Student: The target is an acetyltransferase from Clostridium: MIKISNASVDETSEIKRLLNYVWVDTYKEFFSQETIKYITEESQTIDKLKLEIENKNLLFLVAKDSSDNIVGLATAEEKENKIFLKRLYVHSNCQRKGIGVKLLLSVLKDFKNKQAIYLEAEKDNIKGINFYKKNGFKIIEDKEYKLKDDKFSTVVMERTSR

The starting design is a minibinder of 85 residues: DDTIRRVREILRRIKKIFIRAQSFESPAVVERGYDLLEKLENGYDAFVRDFEAAGDDPEKRKEVAEKYESLQRQIFVLLVELMGL

Co-folded model of the target and the binder:
């Protein structure tokens, strides 16, 4: 049984371990282990995570398994009457058990009296886009960005909170 | 040479991460993010020049690549902190 709750500061070390795992799992094909270690040790410090958990304007949810281990997390933020889903991570060993959906529904419940929830995803992230479509998100905008010699394509996705 | 290509792909990946995250941020934060990316681009241009100037010297090529990789790590840390990634 999966339980969703607000993160607390005494859970910061366990959250850090999950975030480190997710960074390695996500980026090991693109960055060296040395680079990933440097980023995780210098940018996602315990102190910075405590600040996020204590930030009243940032929704920070954790998913716990039956042994009380943190196996997933989500963060969302309200800015200028829009709610943005910033993180939705589930440990790879715990995927396909509906944990991502439970986290997402808990974010939606927390913001049910607000306008829609938004995210921006890389256009080639087919699996992510399909996950959000299955959960009531729709593509509302295609965007292109040019940064010097590089071009990037994204989609903005929206779901109403109801 | 695969070194320049791999370094370019890492730079492109950092740009993708910034682009994905910047829609959540204020204009001031986004502007600072673009300033950081400019430093990476200028560093990449210098890296390519120095790497090619090293010719076939493997120790110089390694030294040049490690210098830019260090810059990539430092700037990427700052982007991660700035964007709350």
């Amino acid at each position: 049984m999966i339980k969703i709750s607000n993160a607390s500061v005494d859970e910061t070390s366990e959250i850090k371990r999950l975030l480190n795992y997710v960074w390695v799992d996500t980026y090991k094909e693109f960055f060296s282990q040395e680079t990933i270690k440097y980023i995780t040790e210098e940018s996602q410090t315990i102190d910075k995570l405590k600040l996020e958990i204590e930030n009243k304007n940032l929704l920070f949810l954790v998913a716990k398994d039956s042994s009380d281990n943190i196996v997933g997390l989500a963060t969302a933020e309200e800015k200028e009457n829009k709610i943005f889903l910033k993180r939705l991570y589930v440990h790879s060993n715990c995927q396909r058990k509906g944990i991502g959906v439970k986290l997402l529904l808990s974010v939606l419940k927390d913001f049910k009296n607000k306008q829609a929830i938004y995210l921006e995803a890389e256009k080639d992230n087919i699996k992510g886009i399909n996950f959000y479509k299955k959960n009531g998100f729709k593509i509302i905008e295609d965007k292109e960005y040019k940064l010097k010699d590089d071009k990037f394509s994204t989609v903005v996705m929206e779901r109403t909170s109801r | 040479d695969d070194t320049i290509r791999r370094v370019r792909e890492i730079l492109r990946r950092i740009k993708k991460i910034f682009i994905r995250a910047q829609s959540f941020e204020s204009p001031a934060v986004v502007e600072r993010g673009y300033d950081l990316l400019e430093k990476l681009e200028n560093g990449y241009d210098a890296f390519v020049r120095d790497f090619e100037a090293a010719g076939d010297d493997p120790e110089k090529r390694k030294e040049v690549a490690e210098k830019y990789e260090s810059l990539q790590r430092q700037i990427f840390v700052l982007l991660v902190e700035l964007m709350g990634l």

Where do they meet?

Tutor: The target offers a helical face carrying W23, Y27, Y38 and I39, with F31 on an adjoining loop. Its strands contribute F84, Y145, L147 and F152, with charges such as E122, K148 and D150 nearby. The binder lays three helices against this site. All structures and effects on binding here are computed, not measured.

Student: What happens with K16M and E52R?

Tutor: Binder K16, in helix 1, packs against target E122 and F152 and forms salt bridges with E122 and D124; E52 has no steady contact. The variant scores above the start and becomes the parent. M16 keeps the packing and adds target T154, while binder R13 picks up a bridge to E122. R52 makes no lasting contact, so methionine's nonpolar fit is the likelier cause, though it is not isolated.

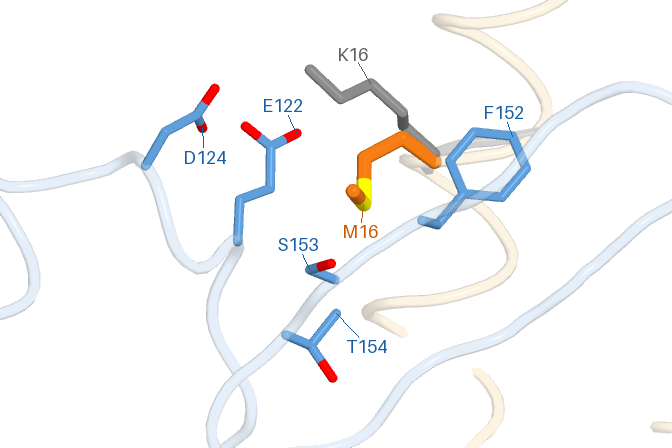
K16M near target E122, D124, F152 and T154, with the old side chain gray, the new one orange and target residues blue. Throughout, dashed lines are the polar contacts of just the one model drawn; a bond that most other predictions lack is treated as absent in the text.

Student: How about R13D, L37M and E69L?

Tutor: Besides that bridge, R13 touches target F30. L37, in helix 2, grazes target L147, and E69, in helix 3, hydrogen-bonds to target S32 and T35. The ranking hardly moves, so the parent stays. In a shifted pose, D13 takes over the bonds to S32 and T35 and M37 packs against L147, perhaps offsetting the losses.

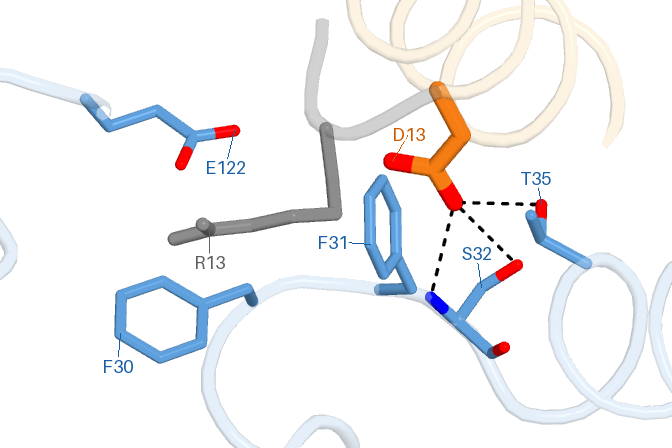
R13D with target F30, F31, S32, T35 and E122.

Student: And E31K with E81N?

Tutor: Binder E31 has no steady partner. E81, in helix 3, bridges to target K48 and bonds to the backbone of Q44. The variant scores level with the parent. N81 bonds to target E42's backbone instead and still packs against S43 and K48, so the salt bridge seems replaceable.

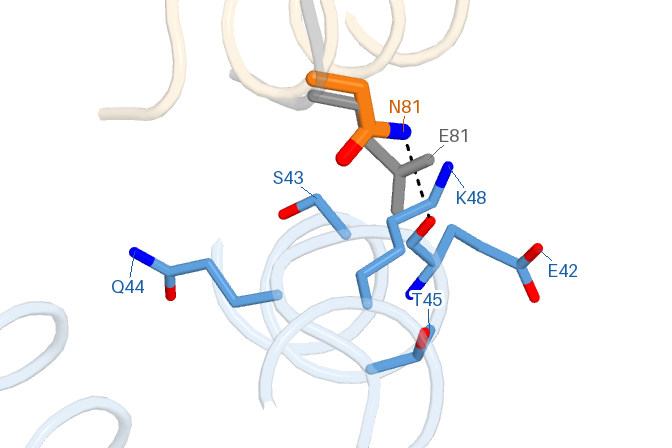
E81N with target E42, S43, Q44 and K48.

Student: What about M16H and E81Q?

Tutor: M16 packs against target E122, F152 and T154, and E81 pairs with K48. Together the substitutions are expected to hurt. H16 hydrogen-bonds to E122 but loses T154, while Q81, unlike asparagine, leaves K48 altogether. Either loss could matter.

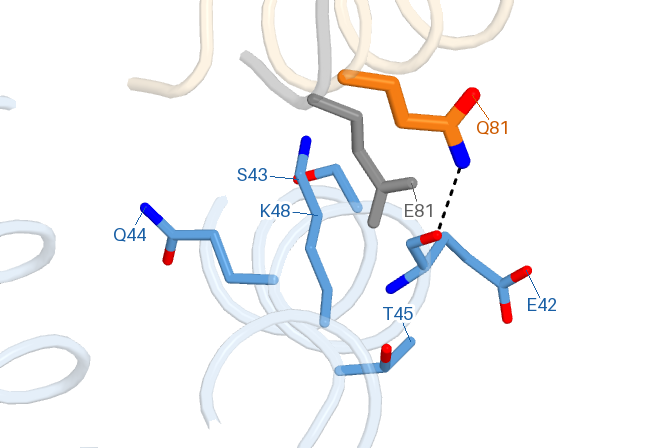
E81Q with target E42, S43, Q44 and K48.

Student: What do R8W and D45N do?

Tutor: Both positions hold salt bridges, R8 to target D150 and D45 to target K148. The modelled interface deteriorates sharply. Neither neutral replacement finds a steady contact, which suggests that this charged target loop favors opposite charges.

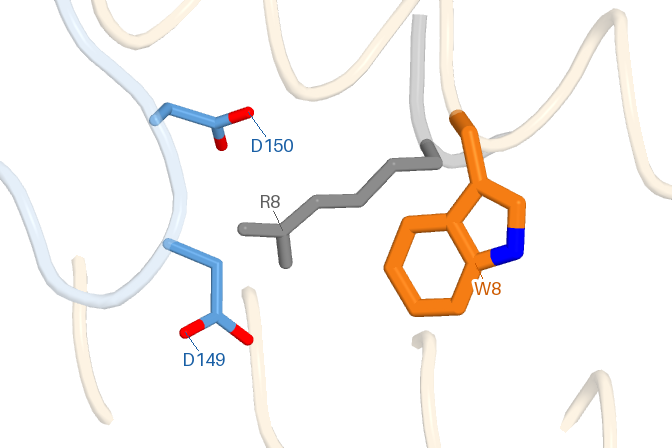
R8W with target D149 and D150.

Student: Suppose we take R8P, K15L and E69K?

Tutor: R8 and K15 both bridge to target D150, and K15 also packs against L147 and F152. E69 bonds to target S32 and T35. This variant ranks far lower, and the prediction cannot place it reliably. Proline may disrupt helix 1, but all three substitutions are suspects.

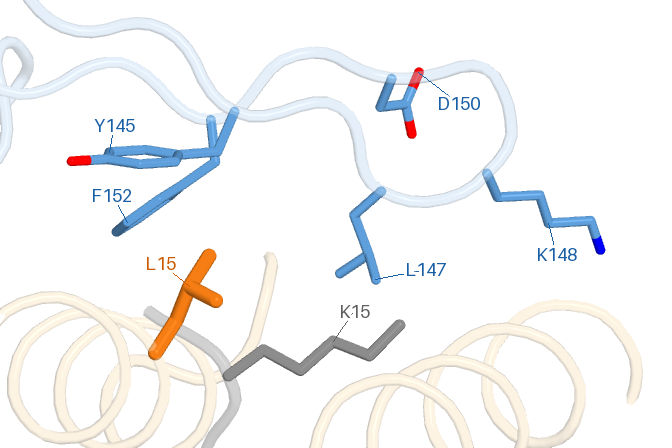
K15L with target Y145, L147, K148, D150 and F152.

Student: And K15R with E69D?

Tutor: These keep the charges of K15, beside target D150, and E69, beside target S32 and T35. The result is computed to be strongly unfavorable, and the binding position is uncertain. Side-chain shape may matter beyond charge, but there are no dependable contacts to check.

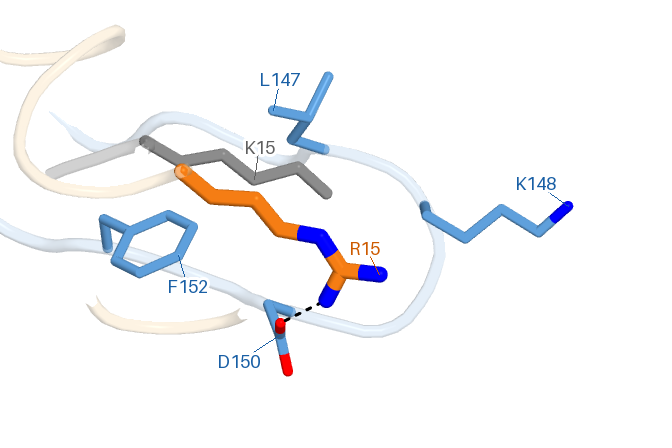
K15R with target L147, K148, D150 and F152.

Student: How do E41Y and Q74I fare?

Tutor: E41, in helix 2, packs against target K148 and lies near the like charge of D150. Q74, in helix 3, only brushes target Y38. The pair scores far below the parent. No convincing binding arrangement emerges, and the old contacts don't explain why.

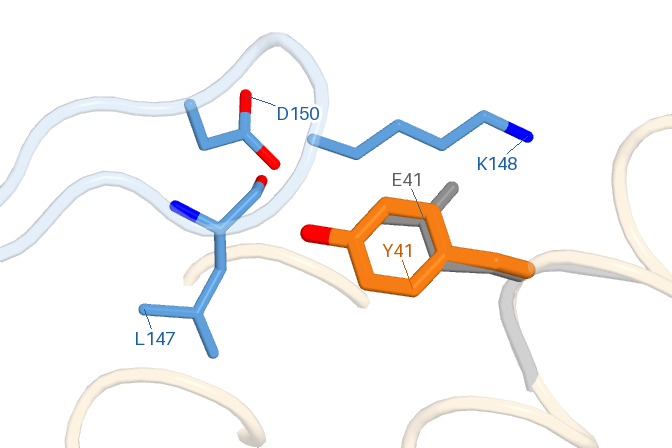
E41Y laid onto the parent's pose, with target L147, K148 and D150.

Student: What of R12H, L37W and R73L?

Tutor: R12 bridges to target D150, L37 skims L147, and R73 lies along target E34, T35 and Y38. The modelled interface deteriorates badly, leaving the binder's placement in doubt. Removing two arginines beside acidic residues could be responsible, as could tryptophan's bulk.

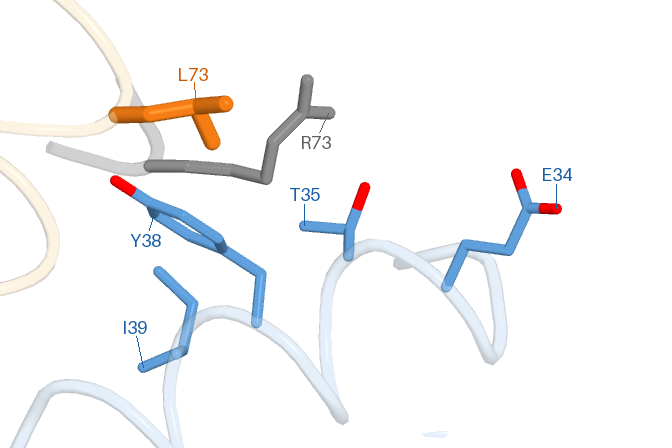
R73L with target E34, T35, Y38 and I39.

Student: What about S26W and E69H?

Tutor: S26, in a binder loop, is just within reach of target K79, and E69 bonds to S32 and T35. Little change in binding is expected. W26 packs against K79, while H69 loses its steady contacts. The two may cancel, or neither may matter much.

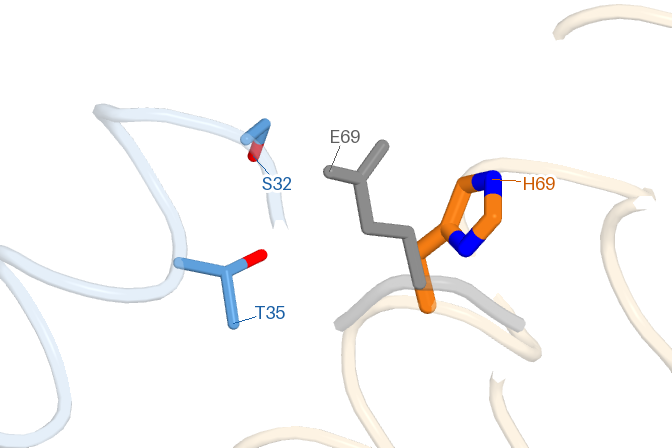
E69H with target S32 and T35.

Student: And D45E with V77Y?

Tutor: D45 pairs with target K148, and V77, in helix 3, nestles against target Y38, I39 and E42. The variant ranks lower. E45 keeps the salt bridge, but Y77 touches only Y38, so the ring may fit less well than compact valine. Hydrogen bonds to target Y145 and E120 also disappear.

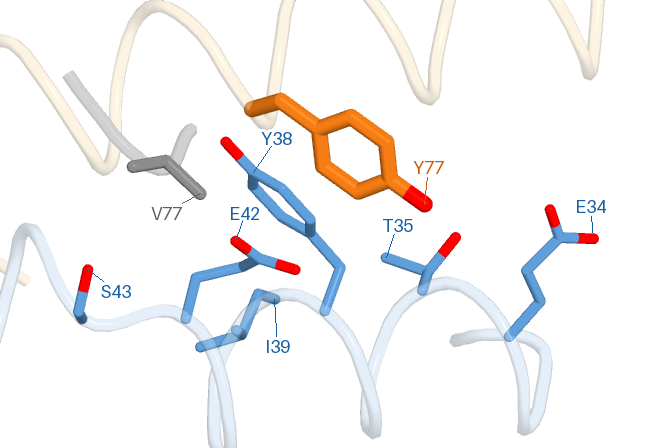
V77Y with target Y38, I39, E42 and S43.

Student: What happens with I14A and E69G?

Tutor: I14 packs against target F31, near E69's partners S32 and T35. The combination is computed to be unfavorable. Neither small replacement holds a contact. Leucine and histidine at 69 appear in variants level with the parent, so lost F31 packing or glycine loosening helix 3 seems likelier than the missing hydrogen bonds.

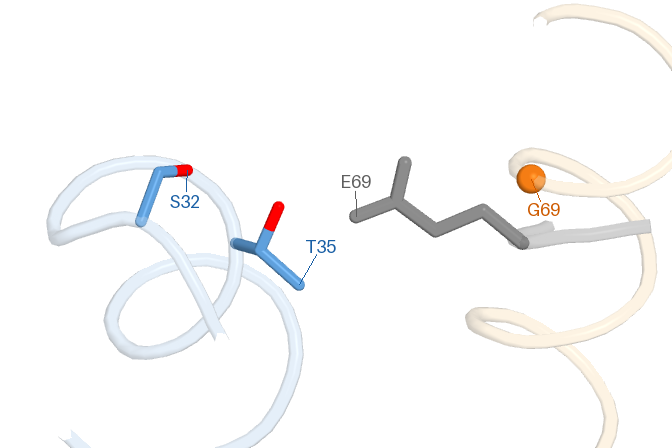
E69G with target S32 and T35.

Student: How about R13N and R73Y?

Tutor: R13 touches target F30 and bridges to E122; R73 lies against target E34, T35 and Y38. This scores below the parent. N13 keeps only F30, and Y73 loses E34. Since the R13D variant gives up the same bridge without a net cost, position 73 is the stronger suspect.

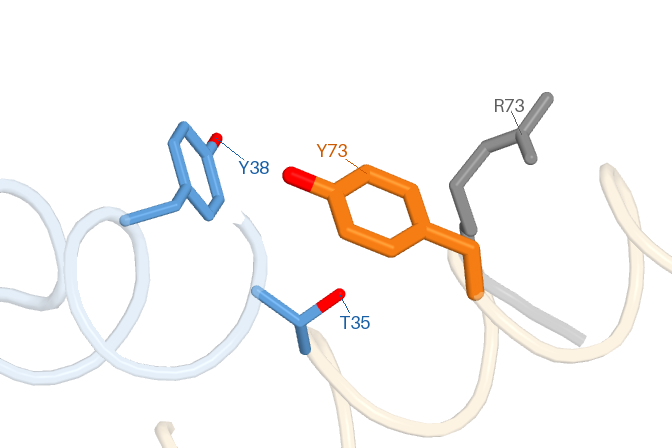
R73Y with target T35 and Y38, the old binder laid onto the new pose.

Student: And I19Q with F24V?

Tutor: Both sit in helix 1, I19 against target Y145, L147 and F152, and F24 against target F84, Y118 and L119. They are expected to hurt greatly. Q19 keeps the same neighbors but puts a polar amide among them, and V24 packs only against F84. Both probably weaken hydrophobic packing.

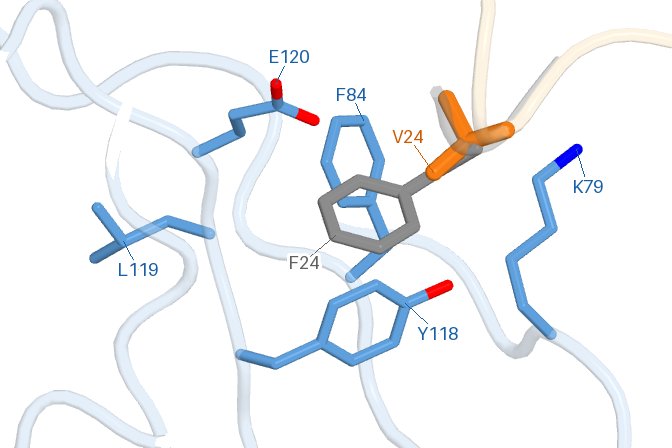
F24V with target K79, F84, Y118, L119 and E120.

Student: What do R12Y, S26D and V77L give?

Tutor: R12 bridges to target D150, S26 grazes K79, and V77 packs against target Y38, I39 and E42. The modelled interface deteriorates. Y12 packs against D150 and F152 without a salt bridge, and D26 finds no steady partner. L77 adds target S43, so extra contact is no guarantee. The lost charge pair may contribute.

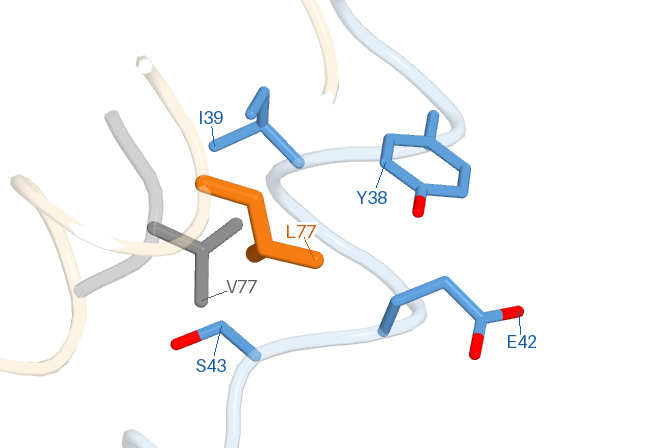
V77L with target Y38, I39, E42 and S43.

Student: What about R13A, K15A and F24W?

Tutor: R13 touches target F30 and E122, and K15 engages target L147, D150 and F152. F24 packs against target F84, Y118 and L119, its backbone bonding to K79. The variant ranks higher and becomes the parent. The pose shifts: A13 meets target F31 and I39, A15 touches F152, and W24 keeps the K79 bond while covering F84, L85, K86 and L119. Binder R6 gains a bridge to target E34. The alanines may let helix 1 settle differently while tryptophan covers more strand surface, but the credit cannot be divided.

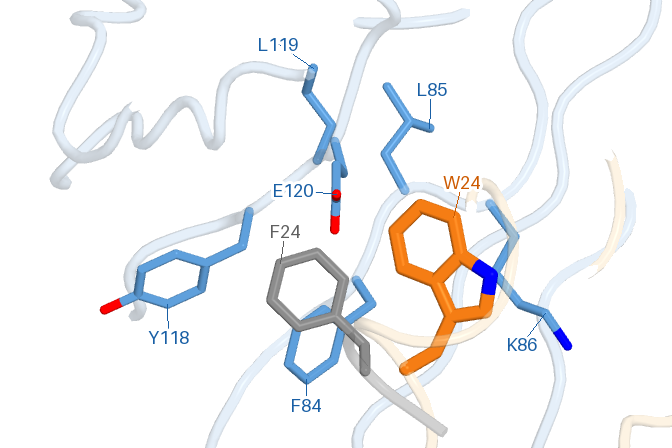
F24W with target F84, L85, K86, Y118, L119 and E120.

Student: On that parent, what do R8M, A13P and G84E do?

Tutor: R8 bridges to target D150, A13 sits against F31 and I39, and binder G84, near the chain's end, lightly touches target E52. The variant scores far below the parent, without a trustworthy pose. A lost bridge, a proline within the helix and an acid beside E52 are all plausible causes.

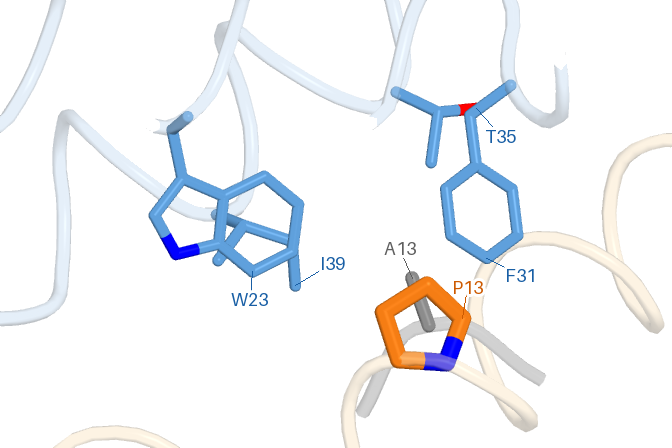
A13P laid onto the parent's pose, with target W23, F31, T35 and I39.

Student: And E41Y with L85I?

Tutor: E41 now packs against target L147, and binder L85 makes a backbone-to-backbone hydrogen bond with target Q44. The ranking is essentially unchanged. I85 preserves that bond, and Y41 adds packing on K148 and a hydrogen bond to D150. Losing R12's salt bridge and binder S23's bond to target E120 may offset this. The earlier setback with E41Y could therefore reflect Q74I or the different parent.

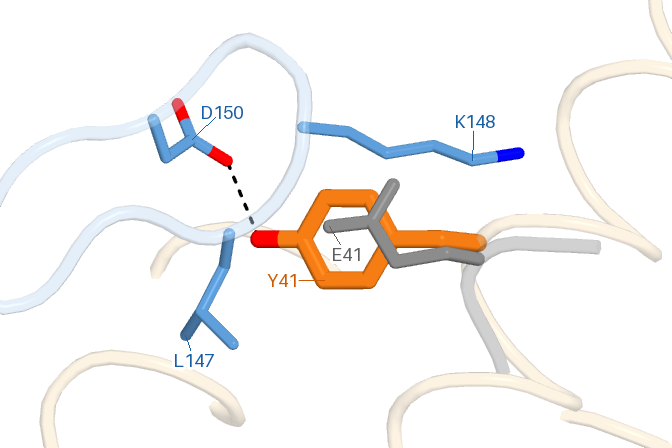
E41Y with target L147, K148 and D150.

Student: Which design comes out best overall?

Tutor: The one carrying K16M, E52R, R13A, K15A and F24W. It ranks far higher than the start, and its interface is predicted with confidence: DDTIRRVREILRAIAMIFIRAQSWESPAVVERGYDLLEKLENGYDAFVRDFRAAGDDPEKRKEVAEKYESLQRQIFVLLVELMGL

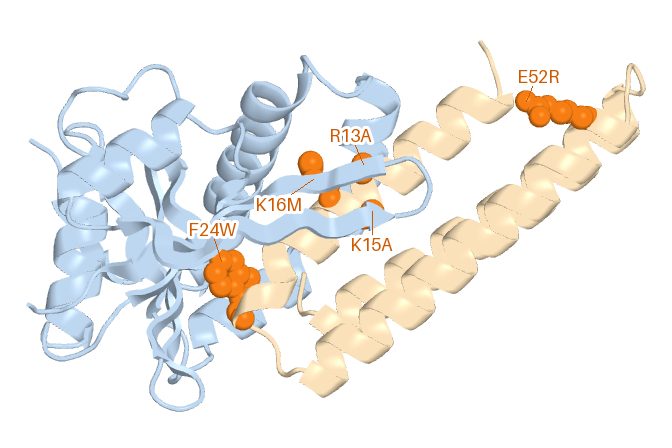
The final complex, target pale blue and binder pale orange, with side chains that differ from the start as orange spheres.

Student: So what does this target want from a binder?

Tutor: The predictions favor a largely nonpolar face on helix 1: small side chains at 13 and 15, methionine at 16 against target W23, Y27, F31 and F152, isoleucine at 19 against Y145 and F152, and a large aromatic at 24 over F84 and L119. In helix 3, binder F76 and V80 add packing.

Around that core, they favor complementary charges: arginines at 8 and 12 for target D150, an acid at 45 for K148, and arginine at 73, which now pairs with E42. Position 81 tolerates asparagine, and 69 accepts some replacements.

They disfavor helical prolines, removing R8, larger residues at 77, and a polar 19 combined with a small 24. Because the substitutions come in groups, each preference for a single position remains an inference.